Side-chain choices in a minibinder against Pinctada C-type lectin-1

The target is C-type lectin-1 from the pearl oyster Pinctada, possibly just one domain of it. The site combines a helical stretch with nearby loops and a little strand. Every structure and change in binding described here comes from computation, not measurement.

The target sequence is: MFYILVFTVFVGNIYAVERVCPLGWMSHKNHCYMIVSKPTQSWFNANIQCENQNSTLAKLDSRSELEWIYQRLLARNEPVHFWIGGNRLKRFEEWRWVSDGQRIEFFDFYKTQPNQNTSLCIALWHPFKYDWADEPCTSSYGYICKI

The starting binder, 70 residues long, is: MSKKLEEEIEKLAAEARKILEENGANSVKAMDEIMKKVEKLDEKINSKEFTIKLQQRVQEVLEEVKKEQQ

Co-folded model of the target and the binder:
């Protein structure tokens, strides 16, 4: 892991700066993000792709982080849904992040979601302005990796 | 879920394990092959409970093989 944090520390002042990310990754608040629209992948393959980049499918657990991601996705203006790390594969009754196994406590599902008994994975859903939808993990979508 | 359907899940799990062991748990091509088999079997059975259990079992196999290959 190679993060370069640049702090200017003079006369007792500390300036937090953005993390330097791998080439092609976006930096935001000490994290790096990669948005992949093509090729689309199942949730299982998307997770493998992120792990092969020394990252994970994104854990998005605050309003401010979600809004920043939504702005990036809306600006791209692609008719593509994006996998994130939220899933209930281990236990149907419990949504968890694949990155750390923590239960999801902050949800941003679109108003009628989750609504499918066979949908075990979470996607940012383009028609919902990227609010969350539950989807079959075998469906092929874009994905977001996070460091 | 019937014993016959549980046996179908375990048959696919054994195939998935072999594919991952031969190609590596980090192989996108291997997982894509597994997903094609999952889709085909899921269409054949057409059962909500089966679909859920199959996806869960595939994830378990993947995690097991990853641990073995660490």
């Amino acid at each position: 892991m190679f993060y370069i944090l640049v702090f200017t520390v003079f006369v007792g002042n500390i300036y937090a700066v953005e993390r330097v990310c791998p080439l092609g990754w976006m930096s935001h608040k000490n994290h790096c993000y990669m948005i992949v629209s093509k090729p689309t992948q199942s949730w299982f393959n998307a997770n493998i792709q992120c792990e092969n980049q020394n990252s994970t499918l994104a854990k998005l657990d605050s309003r401010s982080e979600l809004e920043w991601i939504y702005q990036r996705l809306l600006a791209r203006n692609e008719p593509v849904h994006f996998w994130i790390g939220g899933n209930r594969l281990k236990r149907f009754e419990e949504w968890r992040w694949v990155s750390d196994g923590q239960r999801i406590e902050f949800f941003d599902f679109y108003k009628t979601q989750p609504n499918q008994n066979t949908s075990l994975c979470i996607a940012l859903w383009h028609p919902f302005k990227y609010d969350w939808a539950d989807e079959p993990c075998t469906s092929s979508y874009g994905y977001i990796c996070k460091i | 879920m019937s014993k016959k359907l549980e046996e179908e899940i375990e048959k696919l799990a054994a195939e998935a394990r072999k594919i991952l062991e031969e190609n590596g748990a980090n192989s996108v091509k291997a997982m894509d092959e597994i997903m094609k088999k999952v889709e085909k079997l899921d269409e054949k059975i057409n059962s909500k409970e089966f679909t859920i259990k199959l996806q869960q079992r595939v994830q378990e196999v993947l995690e097991e093989v990853k641990k073995e290959q660490q």

The target's helical stretch includes W43, F44, N45, I48, Q49, E51 and N52. Its loops supply L89, K90, F92, V98, N117, T118 and T138, and a strand supplies L120. The binder meets them mainly with its second and third helices. Each mutant is made from, and compared with, the reference: the best design so far, initially the starting binder.

Binder S27, in a loop, grazes target I48, and D32, on the second helix, grazes target N45. True or false: S27R with D32Q is predicted to make a weaker binder. True, much weaker. The new residues only brush target N117 and E93, while binder N26 loses its backbone hydrogen bond to target N52 and binder I52 leaves target L120. The longer side chains may disturb how the binder sits.

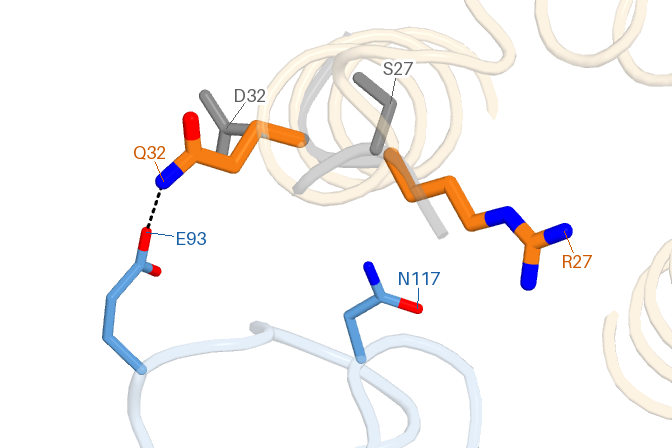
S27R and D32Q near target E93 and N117, with the old binder laid onto the new pose, old side chains gray, new ones orange and target residues blue. In every panel, a dashed line is a polar contact in that particular model; a bond that most other predictions lack is treated as absent in the text.

On the third helix, binder Q56 touches target L89 and hydrogen-bonds to its backbone, while binder L62 has no steady contact. Tell me whether Q56M with L62I gives better or worse predicted binding. Far worse. Methionine keeps the L89 contact without the bond, and isoleucine skims target F44. Binder Q55 also loses its bond to target T118 and its contact with L120. This wider loosening may matter, but either substitution could cause it.

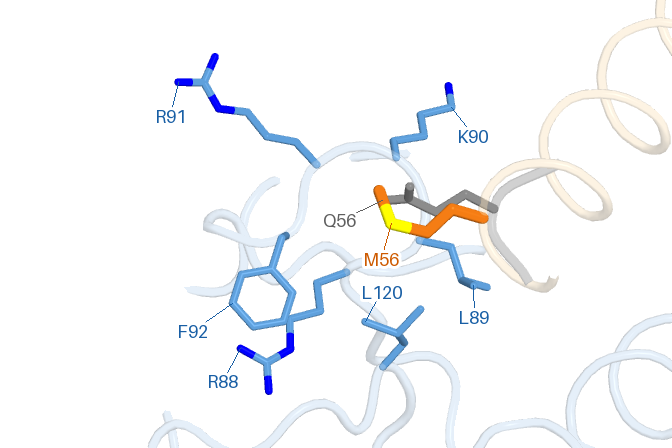
Q56M beside target R88, L89, K90 and F92.

Binder Q55 hydrogen-bonds to the backbone of target T118 and C137 and touches L120 and C137; Q56 holds target L89. Statement: Q55E with Q56R would impair predicted recognition. True? Yes, severely. The binder adopts another pose, with E55 against target F44 and L89 and salt-bridged to K90, and R56 against target F44 and bonded to N45. The new charges find partners, but apparently at the expense of a better arrangement.

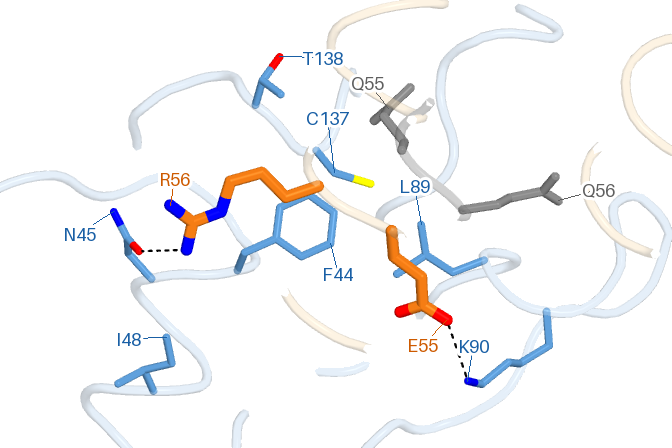
Q55E and Q56R among target F44, N45, L89 and K90.

Binder S27 grazes target I48, and K66, on the third helix, forms a salt bridge with target E51. I need predicted binding at least as good as the reference's. Does S27L with K66H clear that bar? No, it falls short. The pose changes, placing L27 against target F92 and N117 and H66 against target T118. An added greasy side chain may favor a different placement, though the substitutions cannot be separated.

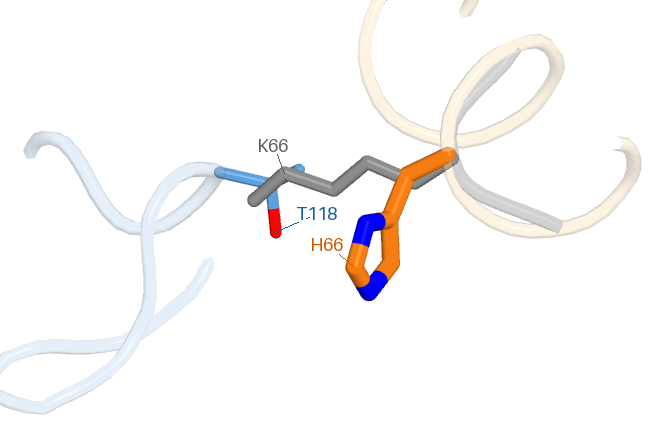
K66H near target T118, with the old binder laid onto the new pose.

Binder M35, on the second helix, rests against target S42 and F44, and Q59, on the third, against target F44 and L89. True or false: M35L with Q59F weakens predicted binding. False, it becomes much stronger. L35 keeps the F44 contact, and F59 reaches target W43, F44, L89 and V98. Binder V28 gains contact with target N45 and D32 hydrogen-bonds to it, although Q55 loses its backbone bonds. An aromatic ring filling a hydrophobic patch is the likeliest explanation, but L35 may contribute. Both substitutions enter the reference.

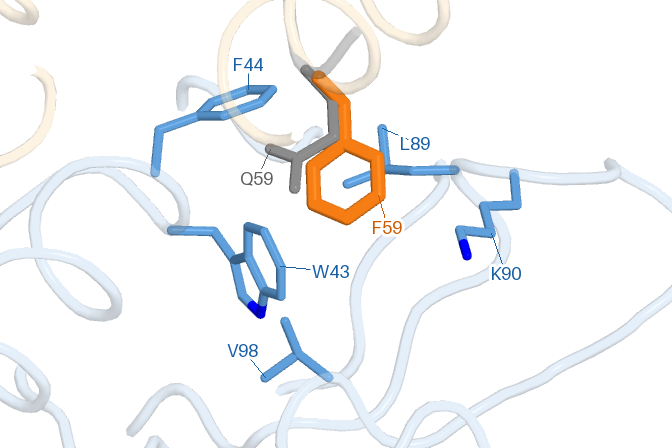
Q59F among target W43, F44, L89 and V98.

On the second helix, binder V28 now touches target N45 and Q49, with a backbone hydrogen bond to N45. V58, on the third, grazes target F44. Is predicted binding better or worse with V28I and V58K? Much worse. I28 adds target I48 but lacks the bond, K58 lies against F44, and binder I52 leaves target L120. Crowding at 28 or a charge beside the hydrophobic patch could be responsible.

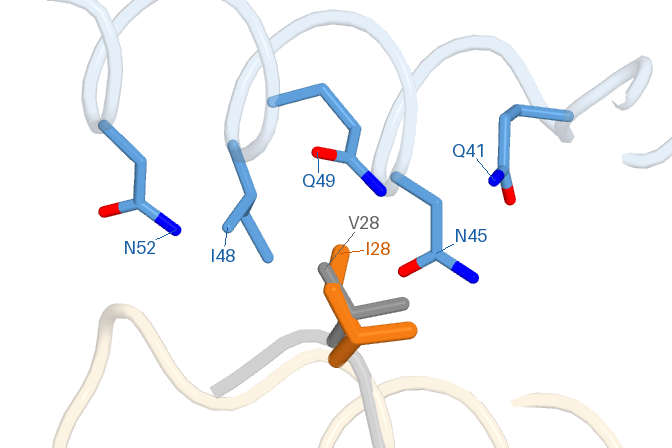
V28I beside target N45, I48 and Q49.

Binder D32 hydrogen-bonds to target N45, and Q56 still touches target L89 and bonds to its backbone. Statement: D32Q with Q56I would impair predicted recognition. True? Not true; it stays about steady, and the reference is kept. Q32 only brushes target Q41 and N45, I56 retains the L89 contact, and binder V28 loses its bond to N45. These hydrogen bonds appear dispensable here, unless the two changes offset each other.

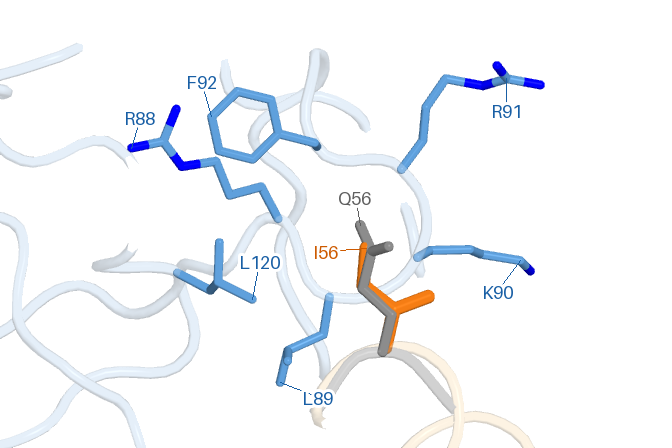
Q56I beside target R88, L89, K90 and F92.

Binder M31, on the second helix, nestles against target F44, N45 and I48, while K66 pairs with target E51. Does M31W with K66H at least match the reference's predicted binding? No, it falls far short. W31 keeps only I48, H66 makes a hydrogen bond in place of the salt bridge, and binder V28 slips off N45. A new salt bridge from binder E63 to target K90 does not compensate. The rigid indole probably fits less well than flexible methionine.

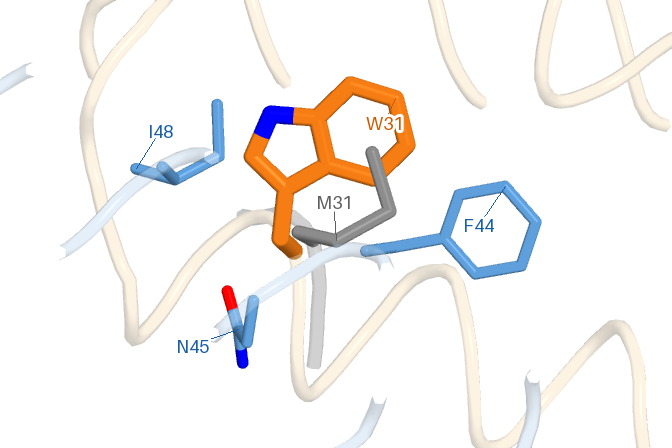
M31W beside target F44, N45 and I48.

Binder A25, in a loop, grazes target I48, and F59 covers target W43, F44, L89 and V98. True or false: A25I with F59I is expected to weaken binding. True, and greatly. I25 still only grazes I48, while I59 keeps F44 and L89 but misses W43 and V98. Binder V28 loses its bond to target N45, though E63 pairs with target K90. Hydrophobicity alone seems insufficient at 59 without the ring's reach.

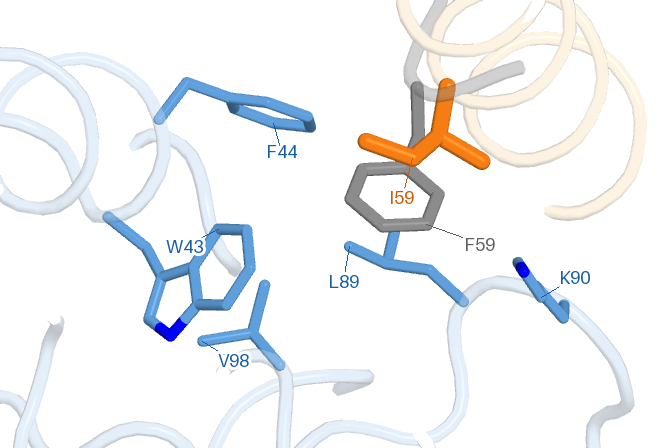
F59I among target W43, F44, L89 and V98.

Binder M31 touches target F44, N45 and I48, and L35 touches F44. Tell me whether M31L with L35M improves or worsens predicted binding. It worsens it sharply. Neither new residue holds a steady contact, and binder V28 loses its hold on target N45. Methionine at 35 did reach the target in the starting design, so suspicion leans toward the shorter, branched leucine at 31.

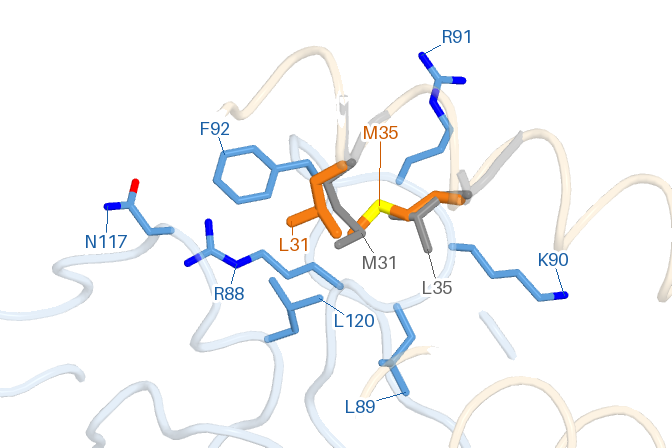
M31L and L35M with target L89, F92, N117 and L120, the old binder laid onto the new pose.

Binder Q56 bonds to the backbone of target L89, and K66 salt-bridges to target E51. Statement: Q56G with K66E would impair predicted recognition. True? Not true; it is about unchanged, and the reference stays. G56 hardly reaches L89, E66 sits near the like-charged E51, and contacts with target T118 and L120 thin out. Meanwhile binder E39, L62 and E63 engage target T138, I48 and K90 respectively. Those gains may balance the losses; neither original side chain looks essential.

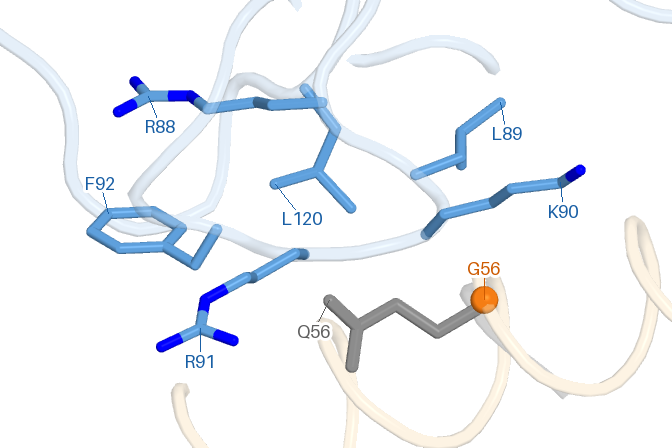
Q56G beside target R88, L89, K90 and F92.

Binder F59 spans target W43, F44, L89 and V98, and K66 pairs with target E51. I need no loss of predicted binding. Does F59R with K66M deliver? No, it misses by a wide margin. R59 retains W43, F44 and L89 but not V98, and M66 merely skims E51. Since a charge reversal at 66 was tolerated in the previous mutant, the likelier cost is putting arginine's charge in a hydrophobic patch.

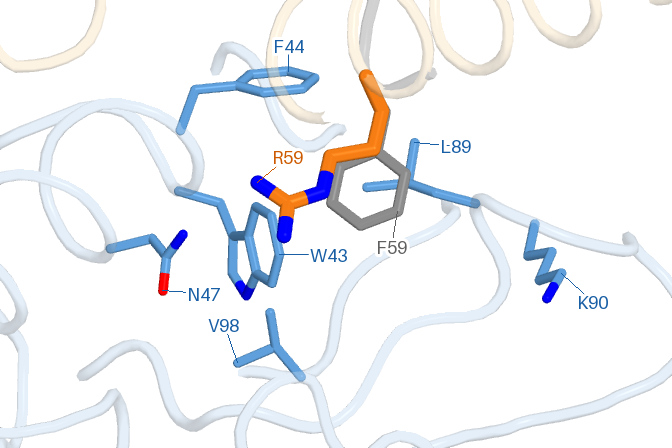
F59R among target W43, F44, L89 and V98.

Binder D32 hydrogen-bonds to target N45, and Q55 now just rests against target L120. True or false: D32S with Q55P makes a weaker binder in the model. False, it makes a stronger one. Serine keeps the N45 bond and proline the L120 contact. Binder E39 and V58 settle against target T138 and F44, binder Q56 moves its bond from the backbone of target L89 to that of R88, and binder I52 leaves L120. Proline usually strains a helix, but here the smaller residues may allow closer seating. Both join the reference, with the credit undivided.

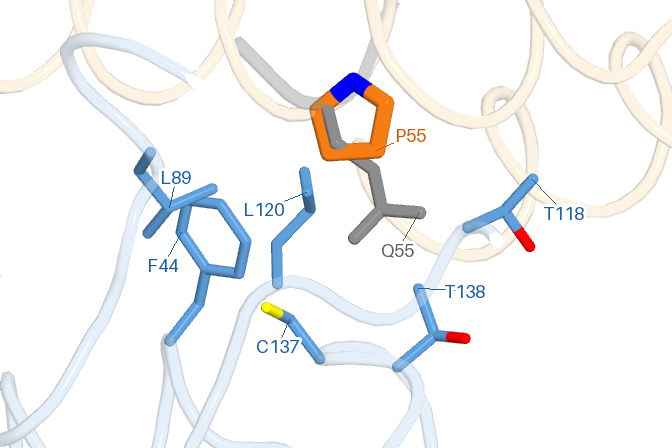
Q55P near target F44, T118, L120 and C137.

Binder M31 lies against target F44, N45 and I48, and F59 against target W43, F44, L89 and V98. Do M31K and F59L leave predicted binding better or worse? Far worse, and no reliable placement emerges. With no contacts to inspect, a plausible guess is that adding a charge at 31 and removing the ring at 59 undermines the grip on both sides of F44.

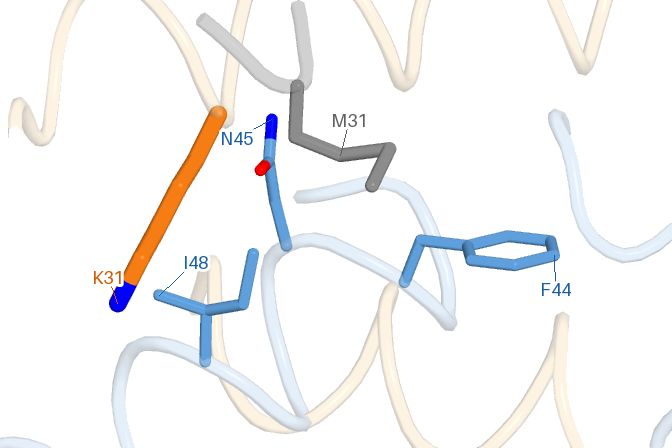
M31K near target F44, N45 and I48, with the mutant laid onto the earlier design's pose.

Binder Q56 touches target L89 and bonds to the backbone of R88, while binder L62 grazes target F44. Statement: Q56F with L62D would impair predicted recognition. True? Yes, badly, leaving the binding mode uncertain. Position 56 has tolerated isoleucine and glycine, so a lost hydrogen bond is a poor explanation. The ring may be too bulky, or aspartate may be unwelcome near F44.

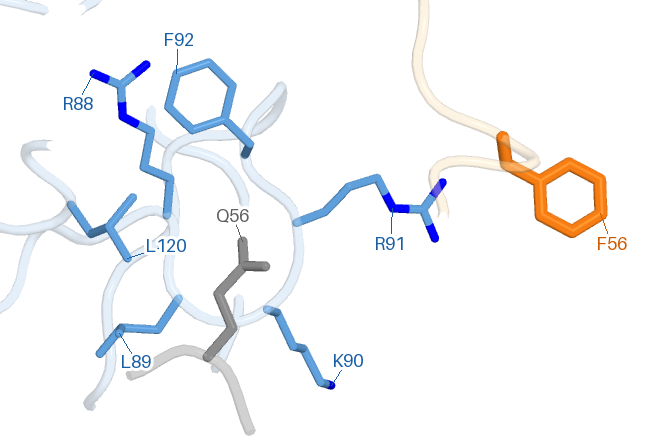
Q56F near target R88, L89 and F92, with the mutant laid onto the earlier design's pose.

Binder S32 hydrogen-bonds to target N45, and binder K48, on the third helix, leans on target T118. Does S32A with K48R meet the reference's standard of predicted binding? No, it is far below, with no trustworthy pose. Alanine cannot make the side-chain bond and arginine is bulkier than lysine, but an earlier mutant lost that bond harmlessly. The contacts do not explain so large a drop.

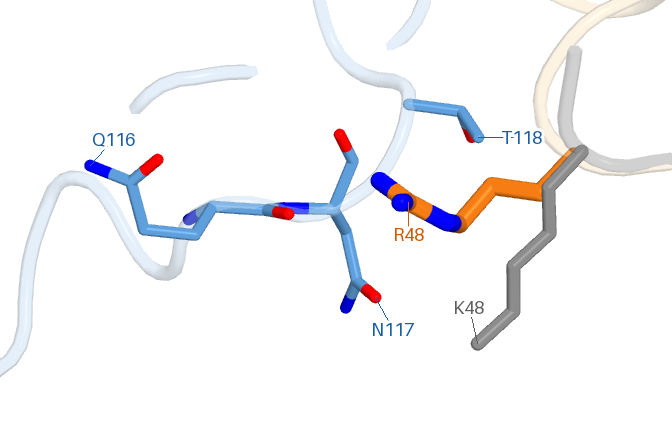
K48R near target Q116, N117 and T118, with the mutant laid onto the earlier design's pose.

Binder M31 touches target F44, N45 and I48, and P55 touches target L120. True or false: M31W with P55V lowers predicted affinity. True, by a lot. W31 holds F44 and I48 but loses N45, and V55 touches F44 as well as L120. Binder E39 and T51 leave target T138 and T118, while Q56 returns its bond to target L89 and F59 gains target K90. The added bulk may unseat the helices; both mutants with tryptophan at 31 lose its N45 contact.

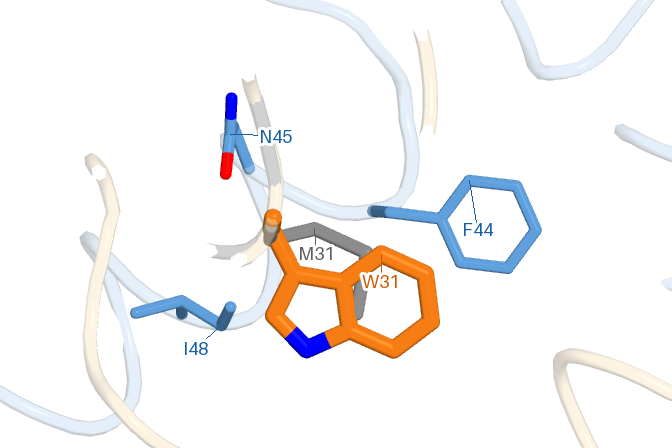
M31W beside target F44, N45 and I48.

Binder I52, on the third helix, lies against target F92 and T118, and F59 covers target W43, F44, L89 and V98. Tell me whether I52N with F59A is predicted to bind better or worse. Much worse. The binder shifts to another pose, where A59 touches only target F44 and the new asparagine just brushes it. Removing these hydrophobic side chains probably leaves too little to fix the third helix in place.

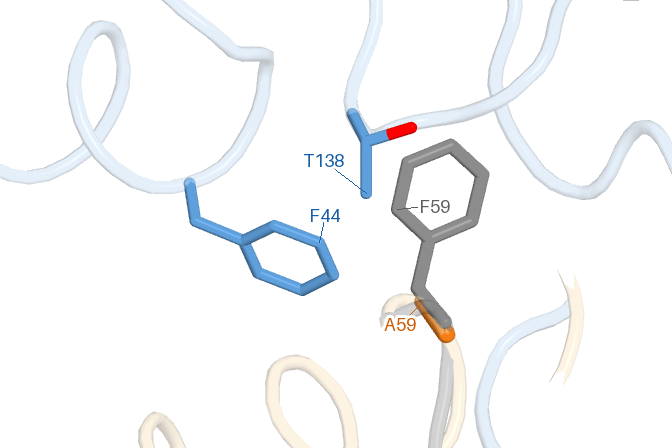
F59A near target F44 and T138, with the old binder laid onto the new pose.

The best design overall carries D32S, M35L, Q55P and Q59F. It is predicted to bind far better than the starting binder, with a confidently modelled interface.

Its sequence is: MSKKLEEEIEKLAAEARKILEENGANSVKAMSEILKKVEKLDEKINSKEFTIKLPQRVFEVLEEVKKEQQ

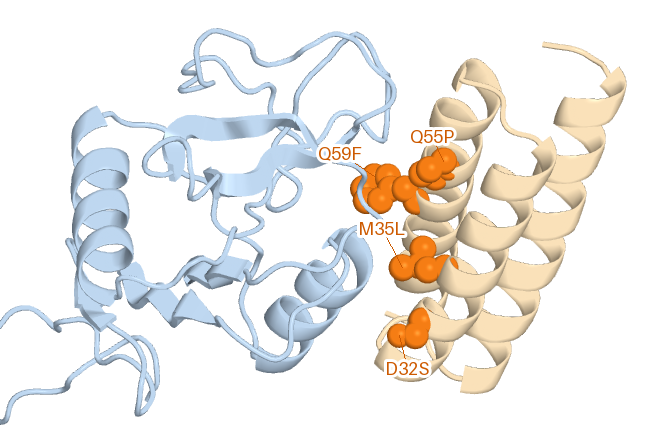
The whole final complex, with the target pale blue, the binder pale orange and the side chains that differ from the start as orange spheres.

The predictions favor a binder that surrounds target F44 with nonpolar side chains. The clearest preference is phenylalanine at binder 59, reaching target W43, F44, L89 and V98; every mutant replacing it with a smaller or charged residue fares far worse. On the second helix, flexible methionine at 31 suits target F44, N45 and I48, supported by valine at 28, leucine at 35 and a small hydrogen-bonding serine at 32. On the third, isoleucine at 52 meets target F92 and T118, compact proline at 55 meets L120, and valine at 58 meets F44.

The polar contacts of binder 56 and 66 appear more negotiable. The predictions argue against charges beside the hydrophobic patch, replacing methionine at 31, and extra bulk at 27 or 28, and a new salt bridge is no assurance of improvement. Because every substitution came with a partner, each of these single-position preferences remains an inference.